# Side-chain changes in a nanobody against SH3 domain-binding glutamic acid-rich-like protein

The target was SH3 domain-binding glutamic acid-rich-like protein.

Target sequence: MSEETKIRVQIYGSSVAGNIFVKSNQSWIEQVLKQRNINFSFVDVAADEDALKYMKRKNRGEKELPQIFVDGEYKGITKDFQEAVEFKEVDKFLGLENK

Starting nanobody, numbered sequentially rather than by an antibody scheme: EVQLVESGGGVVQPGGSLRLSCAASGFSFNNYIMHWVRQAPGKGPEWVSSIFPYIDATLYADSVKGRFTISRDNSKNTLYLQMNSLRPEDTALYYCARTRLWDITDPSDLSTIDYSSQGTLVTVSS

Folding the sequences together gives this model.
Amino acid sequence: MSEETKIRVQIYGSSVAGNIFVKSNQSWIEQVLKQRNINFSFVDVAADEDALKYMKRKNRGEKELPQIFVDGEYKGITKDFQEAVEFKEVDKFLGLENK
Amino acid sequence: EVQLVESGGGVVQPGGSLRLSCAASGFSFNNYIMHWVRQAPGKGPEWVSSIFPYIDATLYADSVKGRFTISRDNSKNTLYLQMNSLRPEDTALYYCARTRLWDITDPSDLSTIDYSSQGTLVTVSS
């Protein structure tokens, strides 16, 4: 597959989140990524049991949604991303610097 | 620096309407949950309403549901509160406030507010 078709950033979240704060956090992360022209995909752990198992295996015990993964590796939650946005360190946070 | 400057307070008769505005500067307005909070004379602060960035979801205290409408204009960095069917018990100092997205699990929990305005007085009396 060409490198241009690979989506490196995944947002693990839930399409059926009853908690409006989770829903808002998911949407906010997506909008920030879109505004920065960063390609991403949404991984719905409510609809994808294998994705839920993968997330739990890789996230070192984090239980909060949404979770941000890059190249299959856990990077953080909304708190971490918002701090990166506030300090203008989004590319560093995602590991996308020099790419 | 972060600034929140509200306006639109005043004296209004019961049943009347007012629209409050809150101008934000010094931060990325689109990245924060915004609130209206009020403090009646001799009482503690009371959460009134919240609005979320991007999803336009809104929350209201039971005491104001159906009468108050929160809104935001991200192009003008301005938060609004339309107050209809005002009652004497709505008399209070009204101020706007912000919280980070990760800080809030209960909008009535005012301890998550990191900045608030000075407030504008709304007096509802005949």
């Amino acid at each position: 597959m060409s490198e241009e078709t690979k989506i490196r950033v995944q947002i693990y979240g839930s399409s059926v989140a009853g908690n409006i704060f989770v829903k808002s956090n998911q949407s906010w992360i997506e909008q920030v990524l879109k505004q920065r022209n960063i390609n991403f995909s949404f991984v719905d752990v409510a609809a994808d049991e294998d994705a839920l198992k993968y997330m739990k295996r890789k996230n070192r015990g984090e239980k909060e949604l949404p979770q941000i993964f890059v190249d299959g590796e856990y990077k953080g939650i909304t708190k971490d991303f918002q701090e990166a946005v506030e300090f203008k360190e989004v590319d560093k946070f995602l590991g996308l610097e020099n790419k | 620096e972060v600034q929140l400057v509200e306006s639109g307070g005043g004296v209004v008769q019961p049943g009347g309407s007012l629209r409050l505005s809150c101008a934000a500067s010094g931060f990325s307005f689109n990245n924060y949950i915004m609130h209206w909070v009020r403090q009646a004379p001799g009482k503690g602060p009371e959460w009134v309403s919240s609005i979320f960035p991007y999803i336009d979801a809104t929350l209201y205290a039971d005491s104001v549901k159906g009468r108050f409408t929160i809104s935001r204009d991200n192009s003008k960095n301005t938060l609004y509160l339309q107050m209809n069917s005002l009652r004497p018990e709505d008399t209070a100092l009204y101020y706007c406030a912000r919280t980070r997205l990760w800080d809030i699990t209960d909008p009535s929990d005012l301890s998550t507010i990191d900045y608030s305005s000075q407030g504008t007085l709304v007096t509802v009396s005949s």

All structures and outcomes here were predicted rather than measured, so real binding may differ.

## Around target I20, F21 and W28

The first variant changed the starting template by A57->I, at an alanine resting against target I20. The predicted effect on binding was unfavorable. No reliable bound arrangement emerged, so the cause was uncertain, though a branched side chain may have been too bulky there.

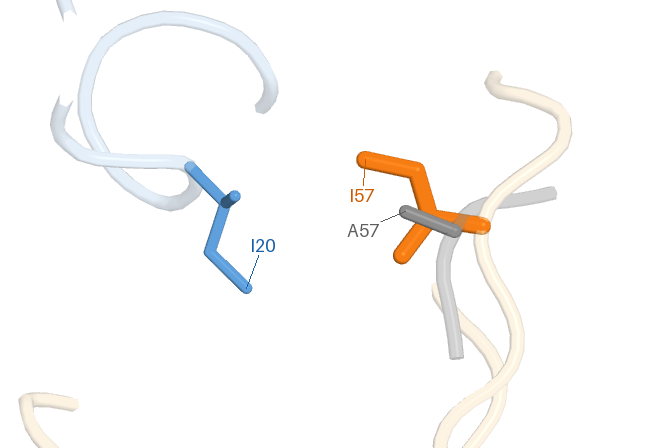
Binder A57->I beside target I20, with the old side chain in gray, the new one in orange and the target in blue. In every panel, a dashed line is a polar contact in that particular model; the text follows the consensus of the predictions, so the two can differ.

L101->W replaced a leucine that lay against target W28 and hydrogen-bonded through its backbone to target Q82. The change made the modelled binder less sticky. Its placement became uncertain, perhaps because a rigid indole could not fit where leucine had.

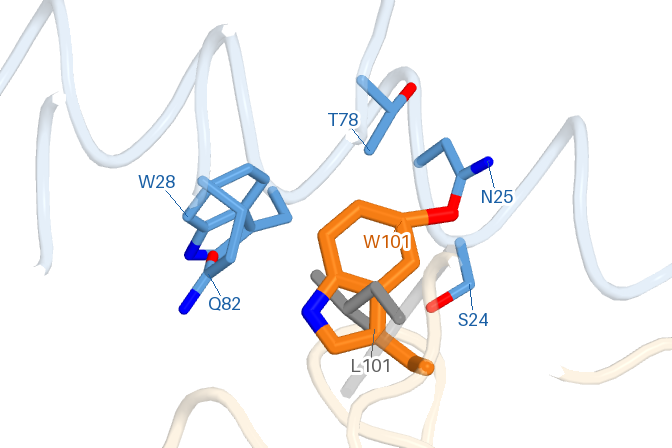
L101->W with target S24, N25, W28, T78 and Q82.

F52->L removed a ring that spanned target I20, F21 and S24. Modelling suggested that the binder lost affinity. There was no dependable complex to inspect, but leucine probably covered this largely hydrophobic patch less fully than phenylalanine.

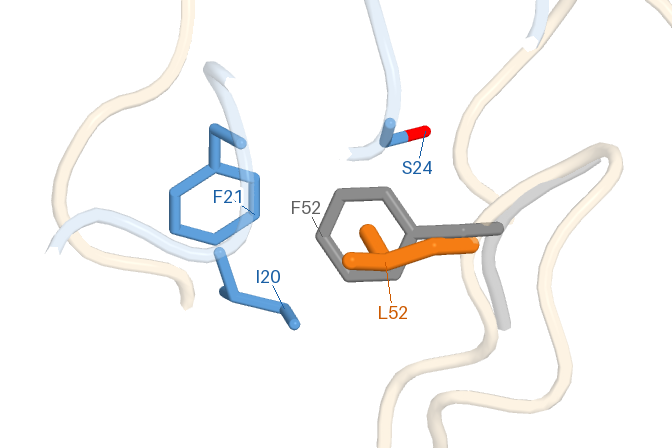
F52->L with target I20, F21 and S24.

## The binder's CDR3 loop

I104->V trimmed one carbon from a side chain touching target F21. This variant was predicted to perform better than the template, and it took over that role. Valine kept the contact, and binder I33 now reached F21 too. The shorter side chain may have let this version of the loop settle differently around the ring.

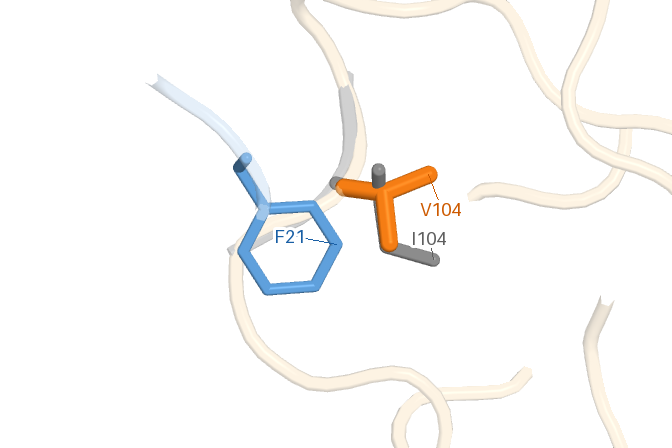
I104->V beside target F21.

D103->N neutralized a residue with no lasting contact to the target. Once it was made, the computed interaction strengthened, and N103 joined V104 in the template. The asparagine found no steady partner either, but binder L101 gained packing against target Q82. The benefit was presumably indirect, through loop shape or less negative charge near an acidic target helix.

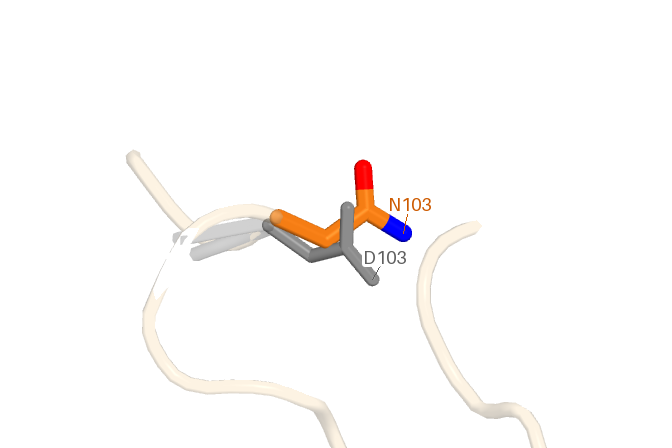
D103->N, with no target residue near enough to be drawn.

W102->Q exchanged an indole lying across target T78, K79 and Q82 for a flexible amide. Judged against the template, the expected effect was a large reduction in binding. The binder could no longer be placed with confidence, which suggested that this stretch of helix needed a broad ring against it.

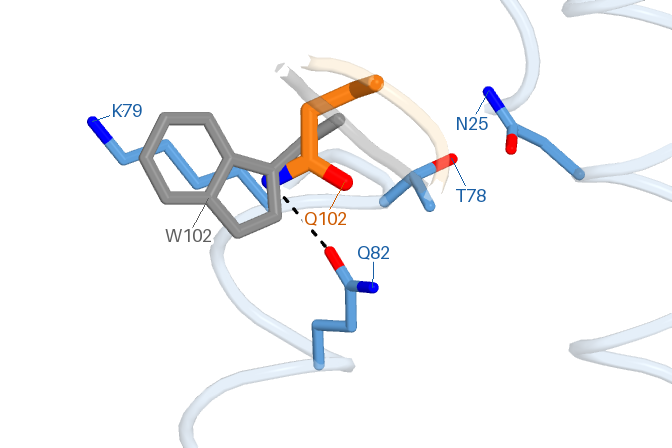
W102->Q with target N25, T78, K79 and Q82.

## The side chains flanking target W28

Y54->L replaced a tyrosine that leaned on target W28 and Q31 and, in this template, hydrogen-bonded to target Q35. The change came out as unfavorable for predicted binding. Leucine still touched W28 and Q31 but could not bond to Q35, so hydrophobic contact alone seemed an incomplete substitute.

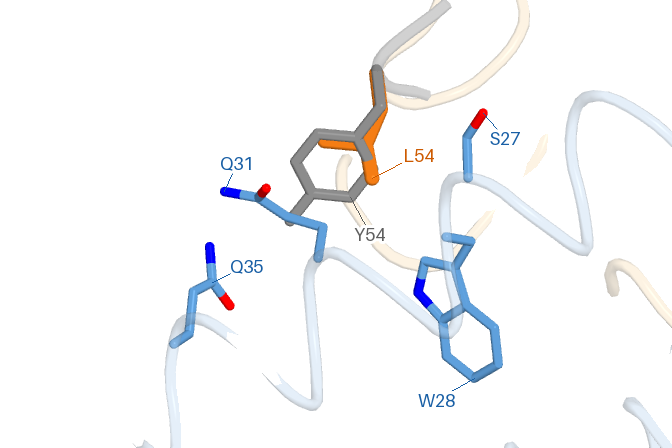
Y54->L with target S27, W28, Q31 and Q35.

Y54->F/W102->Y altered two aromatics, the first contacting target W28, Q31 and Q35, the second target T78, K79 and Q82. Together they left the binder less sticky in the model. F54 kept its packing but lacked the hydroxyl for Q35, while Y102 held K79 and Q82 without reaching T78. Either loss could have contributed.

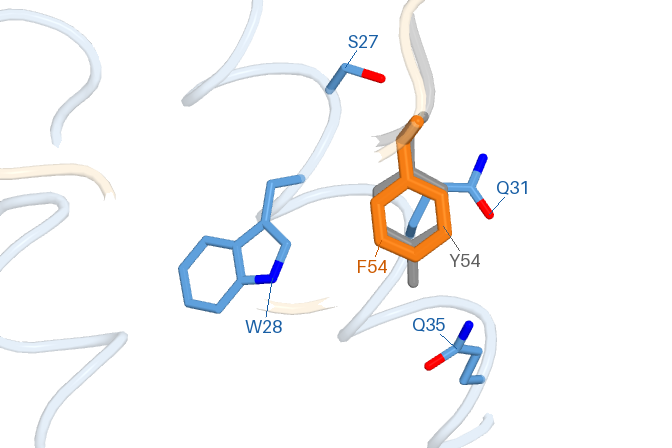
The Y54->F change with target S27, W28, Q31 and Q35.

P53->V/Y54->R replaced both a proline that only grazed target S24 and the tyrosine engaging target W28, Q31 and Q35. Modelling indicated a large loss of affinity. No convincing complex remained. Freeing the proline's backbone could have reshaped CDR2, and arginine could have been a poor stand-in for the ring, but the two effects were not separable.

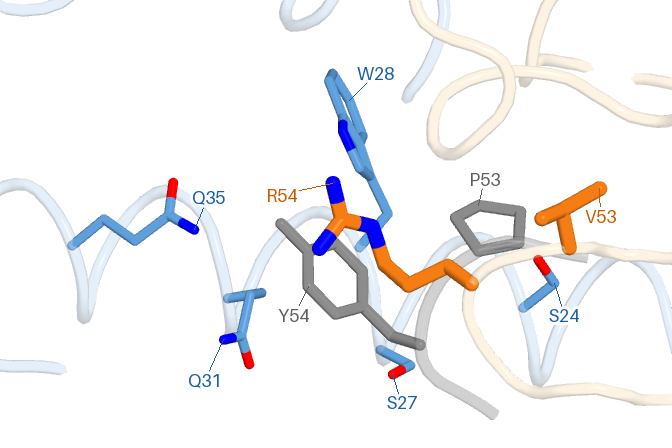
P53->V/Y54->R with target S24, S27, W28, Q31 and Q35.

L101->E put a carboxylate in place of the leucine that touched target W28 and Q82 and made a backbone hydrogen bond to the latter. The variant was predicted to perform far worse than the template. It had no settled binding mode, plausibly because burying a charge beside W28 was costly. With tryptophan also disfavored, the position appeared to suit a medium-sized hydrophobic residue.

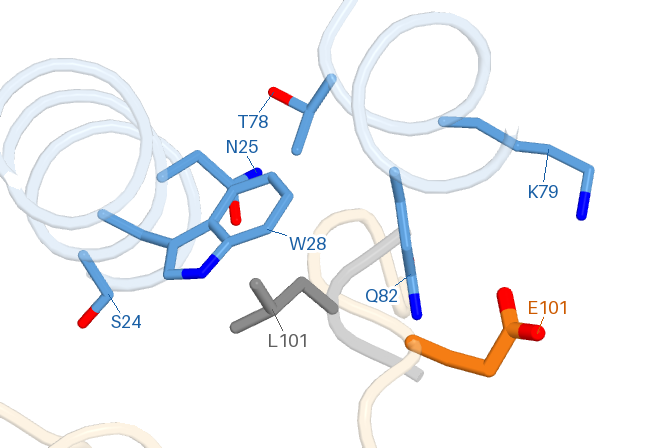
L101->E with target S24, N25, W28, T78, K79 and Q82.

## CDR2 along the target helix

I55->A cut back a side chain that sat against target I20 and S24. With this change, the modelled interaction was undermined. Alanine made no consistent contact, and binder I33 came off target F21, although binder P53 now met target W28 and binder L59 met target I20. The interface seemed to shift without making up for the missing isoleucine.

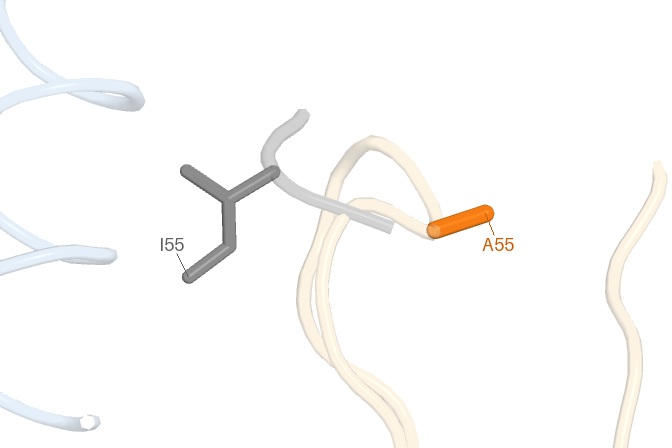
I55->A, with the old binder laid onto the new pose and no target residue close enough to be drawn.

I55->Q swapped the same isoleucine, with its contacts to target I20 and S24, for a polar residue. The computed effect was a steep drop in binding relative to the template. Glutamine did not engage the target steadily, and binder L59 again touched I20. Length evidently was not enough, and the position probably needed nonpolar bulk.

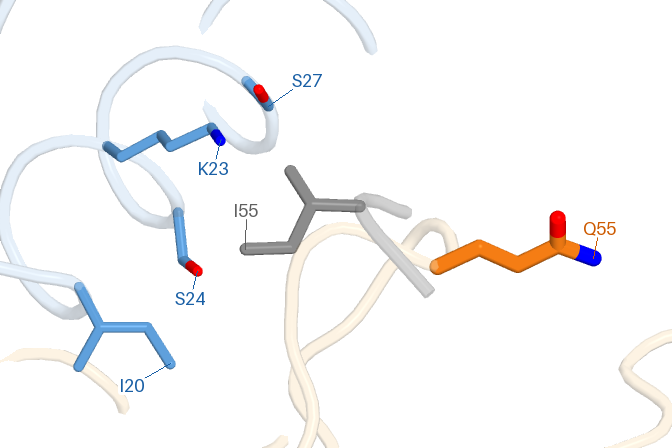
I55->Q with target I20, K23, S24 and S27.

Y54->T/W102->E replaced both the ring at target W28, Q31 and Q35 and the ring at target T78, K79 and Q82. The predicted effect was strongly unfavorable. The model offered no trustworthy arrangement. Two broad packing surfaces had gone at once and a negative charge had arrived near an acidic helix, any of which might have mattered.

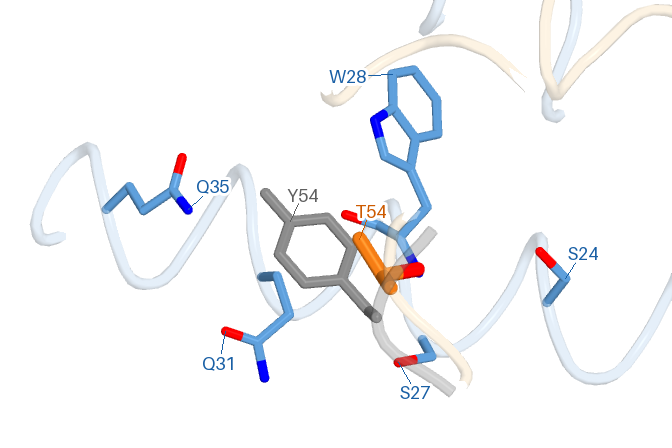
The Y54->T change, with the variant laid onto the earlier design's pose, beside target S24, S27, W28, Q31 and Q35.

## The partners of target E86

Y32->N shortened a binder residue that hydrogen-bonded to target E86. It rendered the modelled binder much less sticky. The complex was too uncertain to read contacts from. Asparagine can donate hydrogen bonds too, but it likely lacked the reach of the tyrosine.

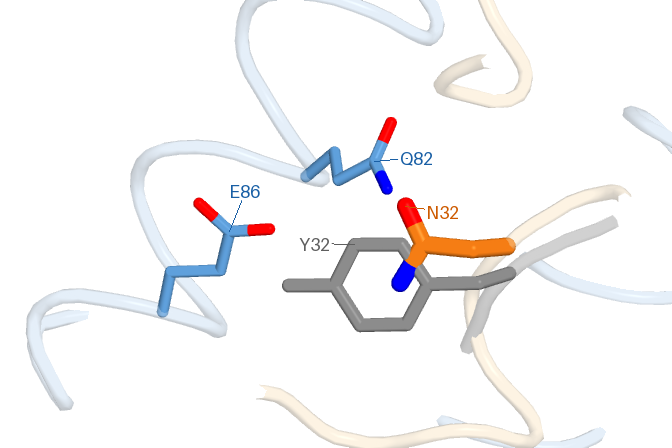
Y32->N with target Q82 and E86.

R100->Y replaced an arginine that lay along target Q82 and formed a salt bridge with target E86. Modelling suggested that affinity fell. Tyrosine preserved the Q82 packing but not the salt bridge, which pointed to the positive charge as a useful part of the arginine.

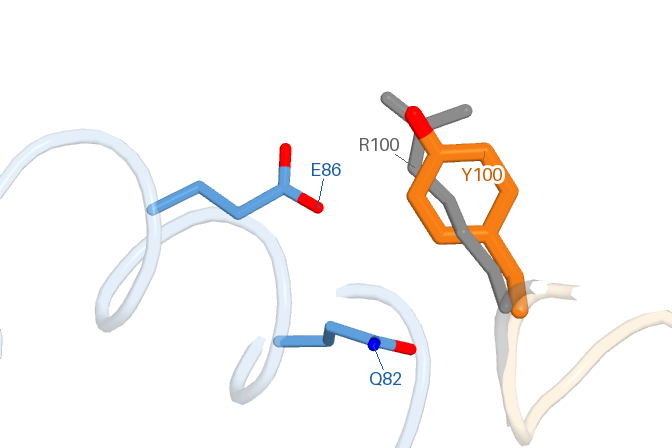
R100->Y with target Q82 and E86.

Y32->D/F52->W changed the tyrosine bonded to target E86 and the phenylalanine covering target I20, F21 and S24. In the prediction, this variant fared far worse than the template. No well-defined complex resulted. Aspartate may have repelled E86 and tryptophan may have overfilled its patch, but neither could be blamed alone.

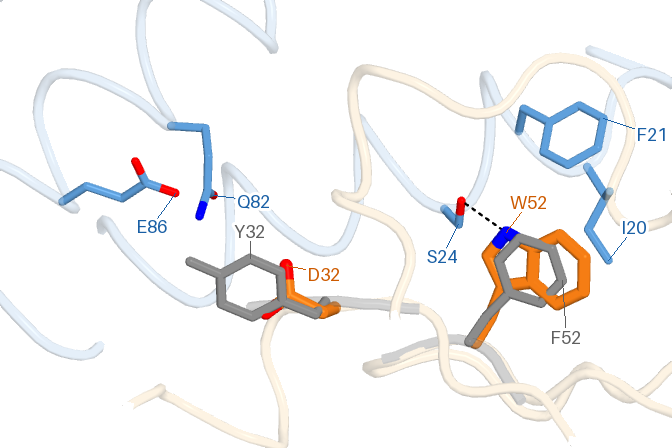
Y32->D/F52->W with target I20, F21, S24, Q82 and E86.

## Loop contacts at target K79, F21, I20 and S24

W102->Y/V104->I exchanged the indole on target T78, K79 and Q82 for a phenol and restored the original isoleucine against target F21. Once both were made, the predicted interaction was strengthened, and this variant became the template. Y102 touched K79 and Q82 but not T78, and I104 stayed on F21.

Those contacts did not explain the gain. Valine had earlier been preferred at 104, and Y102 had been part of a poorer variant alongside F54. The best residue at 104 may have depended on its loop neighbors, but W102->Y was never tested alone, so the credit belonged to the pair.

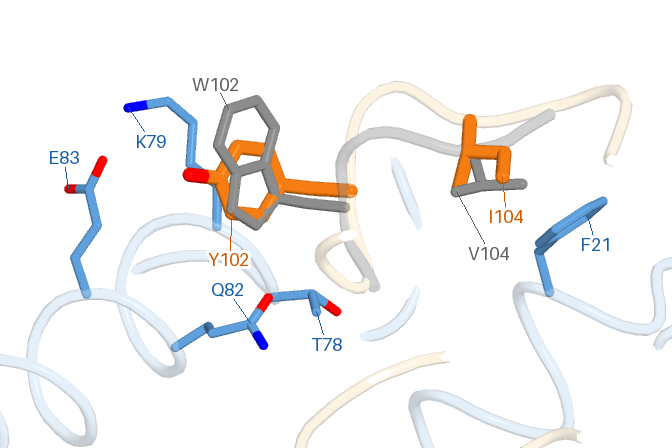
W102->Y/V104->I with target F21, T78, K79, Q82 and E83.

A57->I came up again on this new template, where the alanine still met target I20. The expected effect was a large reduction in binding. This time the isoleucine could be seen against I20, but binder N30 lost its backbone hydrogen bond to target W28. The extra bulk may have tilted the binder enough to disturb a contact in another loop.

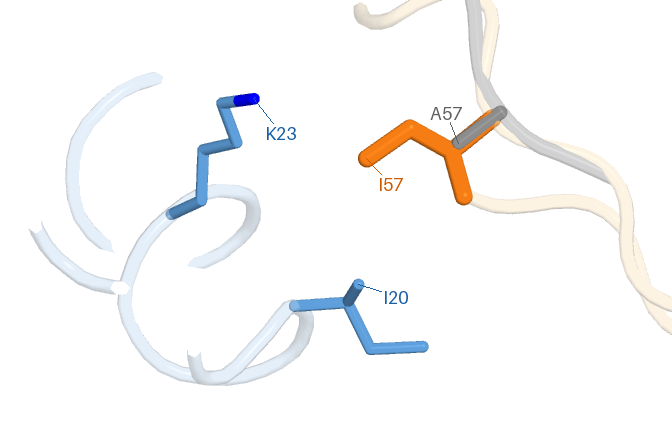
A57->I with target I20 and K23.

P53->A replaced the proline that just brushed target S24. Its computed effect on binding was strongly unfavorable. The binder had no clear position on the target. So slight a contact could hardly account for that, and the proline more likely held CDR2 in a shape that presented binder F52, Y54 and I55.

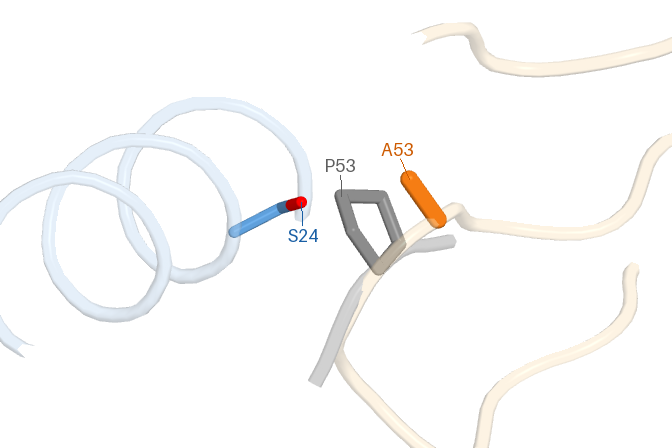
P53->A beside target S24.

## The interface as a whole

The best design was the W102->Y/V104->I variant, which also carried N103. Because position 104 had returned to isoleucine, it differed from the start only by W102->Y/D103->N. It was predicted to bind far better than the starting nanobody, with a confidently modelled interface.

Final sequence: EVQLVESGGGVVQPGGSLRLSCAASGFSFNNYIMHWVRQAPGKGPEWVSSIFPYIDATLYADSVKGRFTISRDNSKNTLYLQMNSLRPEDTALYYCARTRLYNITDPSDLSTIDYSSQGTLVTVSS

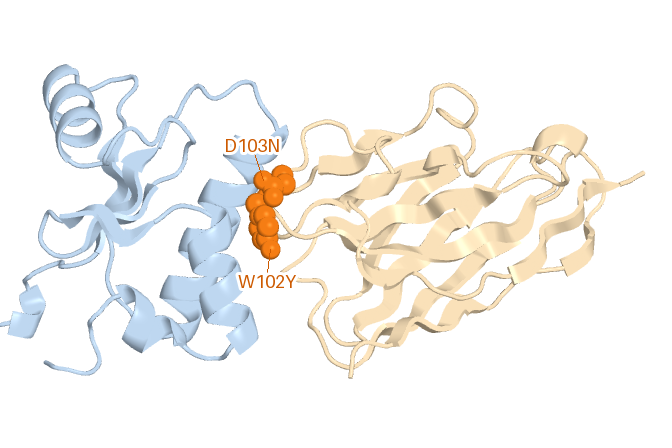
The whole final complex, with the target in pale blue, the binder in pale orange and the side chains that differ from the start as orange spheres.

The predictions favored a binder that covered target I20, F21 and W28 with closely sized hydrophobic side chains. On the binder, that meant phenylalanine at 52, isoleucine at 55, leucine at 101 and a small alanine at 57, with I33, P107 and a branched aliphatic residue at 104 gathered around target F21. Binder position 54 did best as tyrosine, which could both pack against target W28 and bond to target Q35.

On the target's other helix, the predictions favored an aromatic residue at binder 102 over K79 and Q82, with neutral asparagine next to it at 103. Target E86 was best served by a long hydrogen-bond donor at binder 32 and a positive charge at binder 100. Binder N31 linked target W28 and Q82, though it was never varied.

The changes to avoid, by these predictions, were extra bulk at binder 57 or 101, a polar replacement at 55, a negative charge at 101, loss of the ring at 52, 54 or 102, and removal of either partner of target E86. They also favored keeping binder P53, despite how little of the target it touched.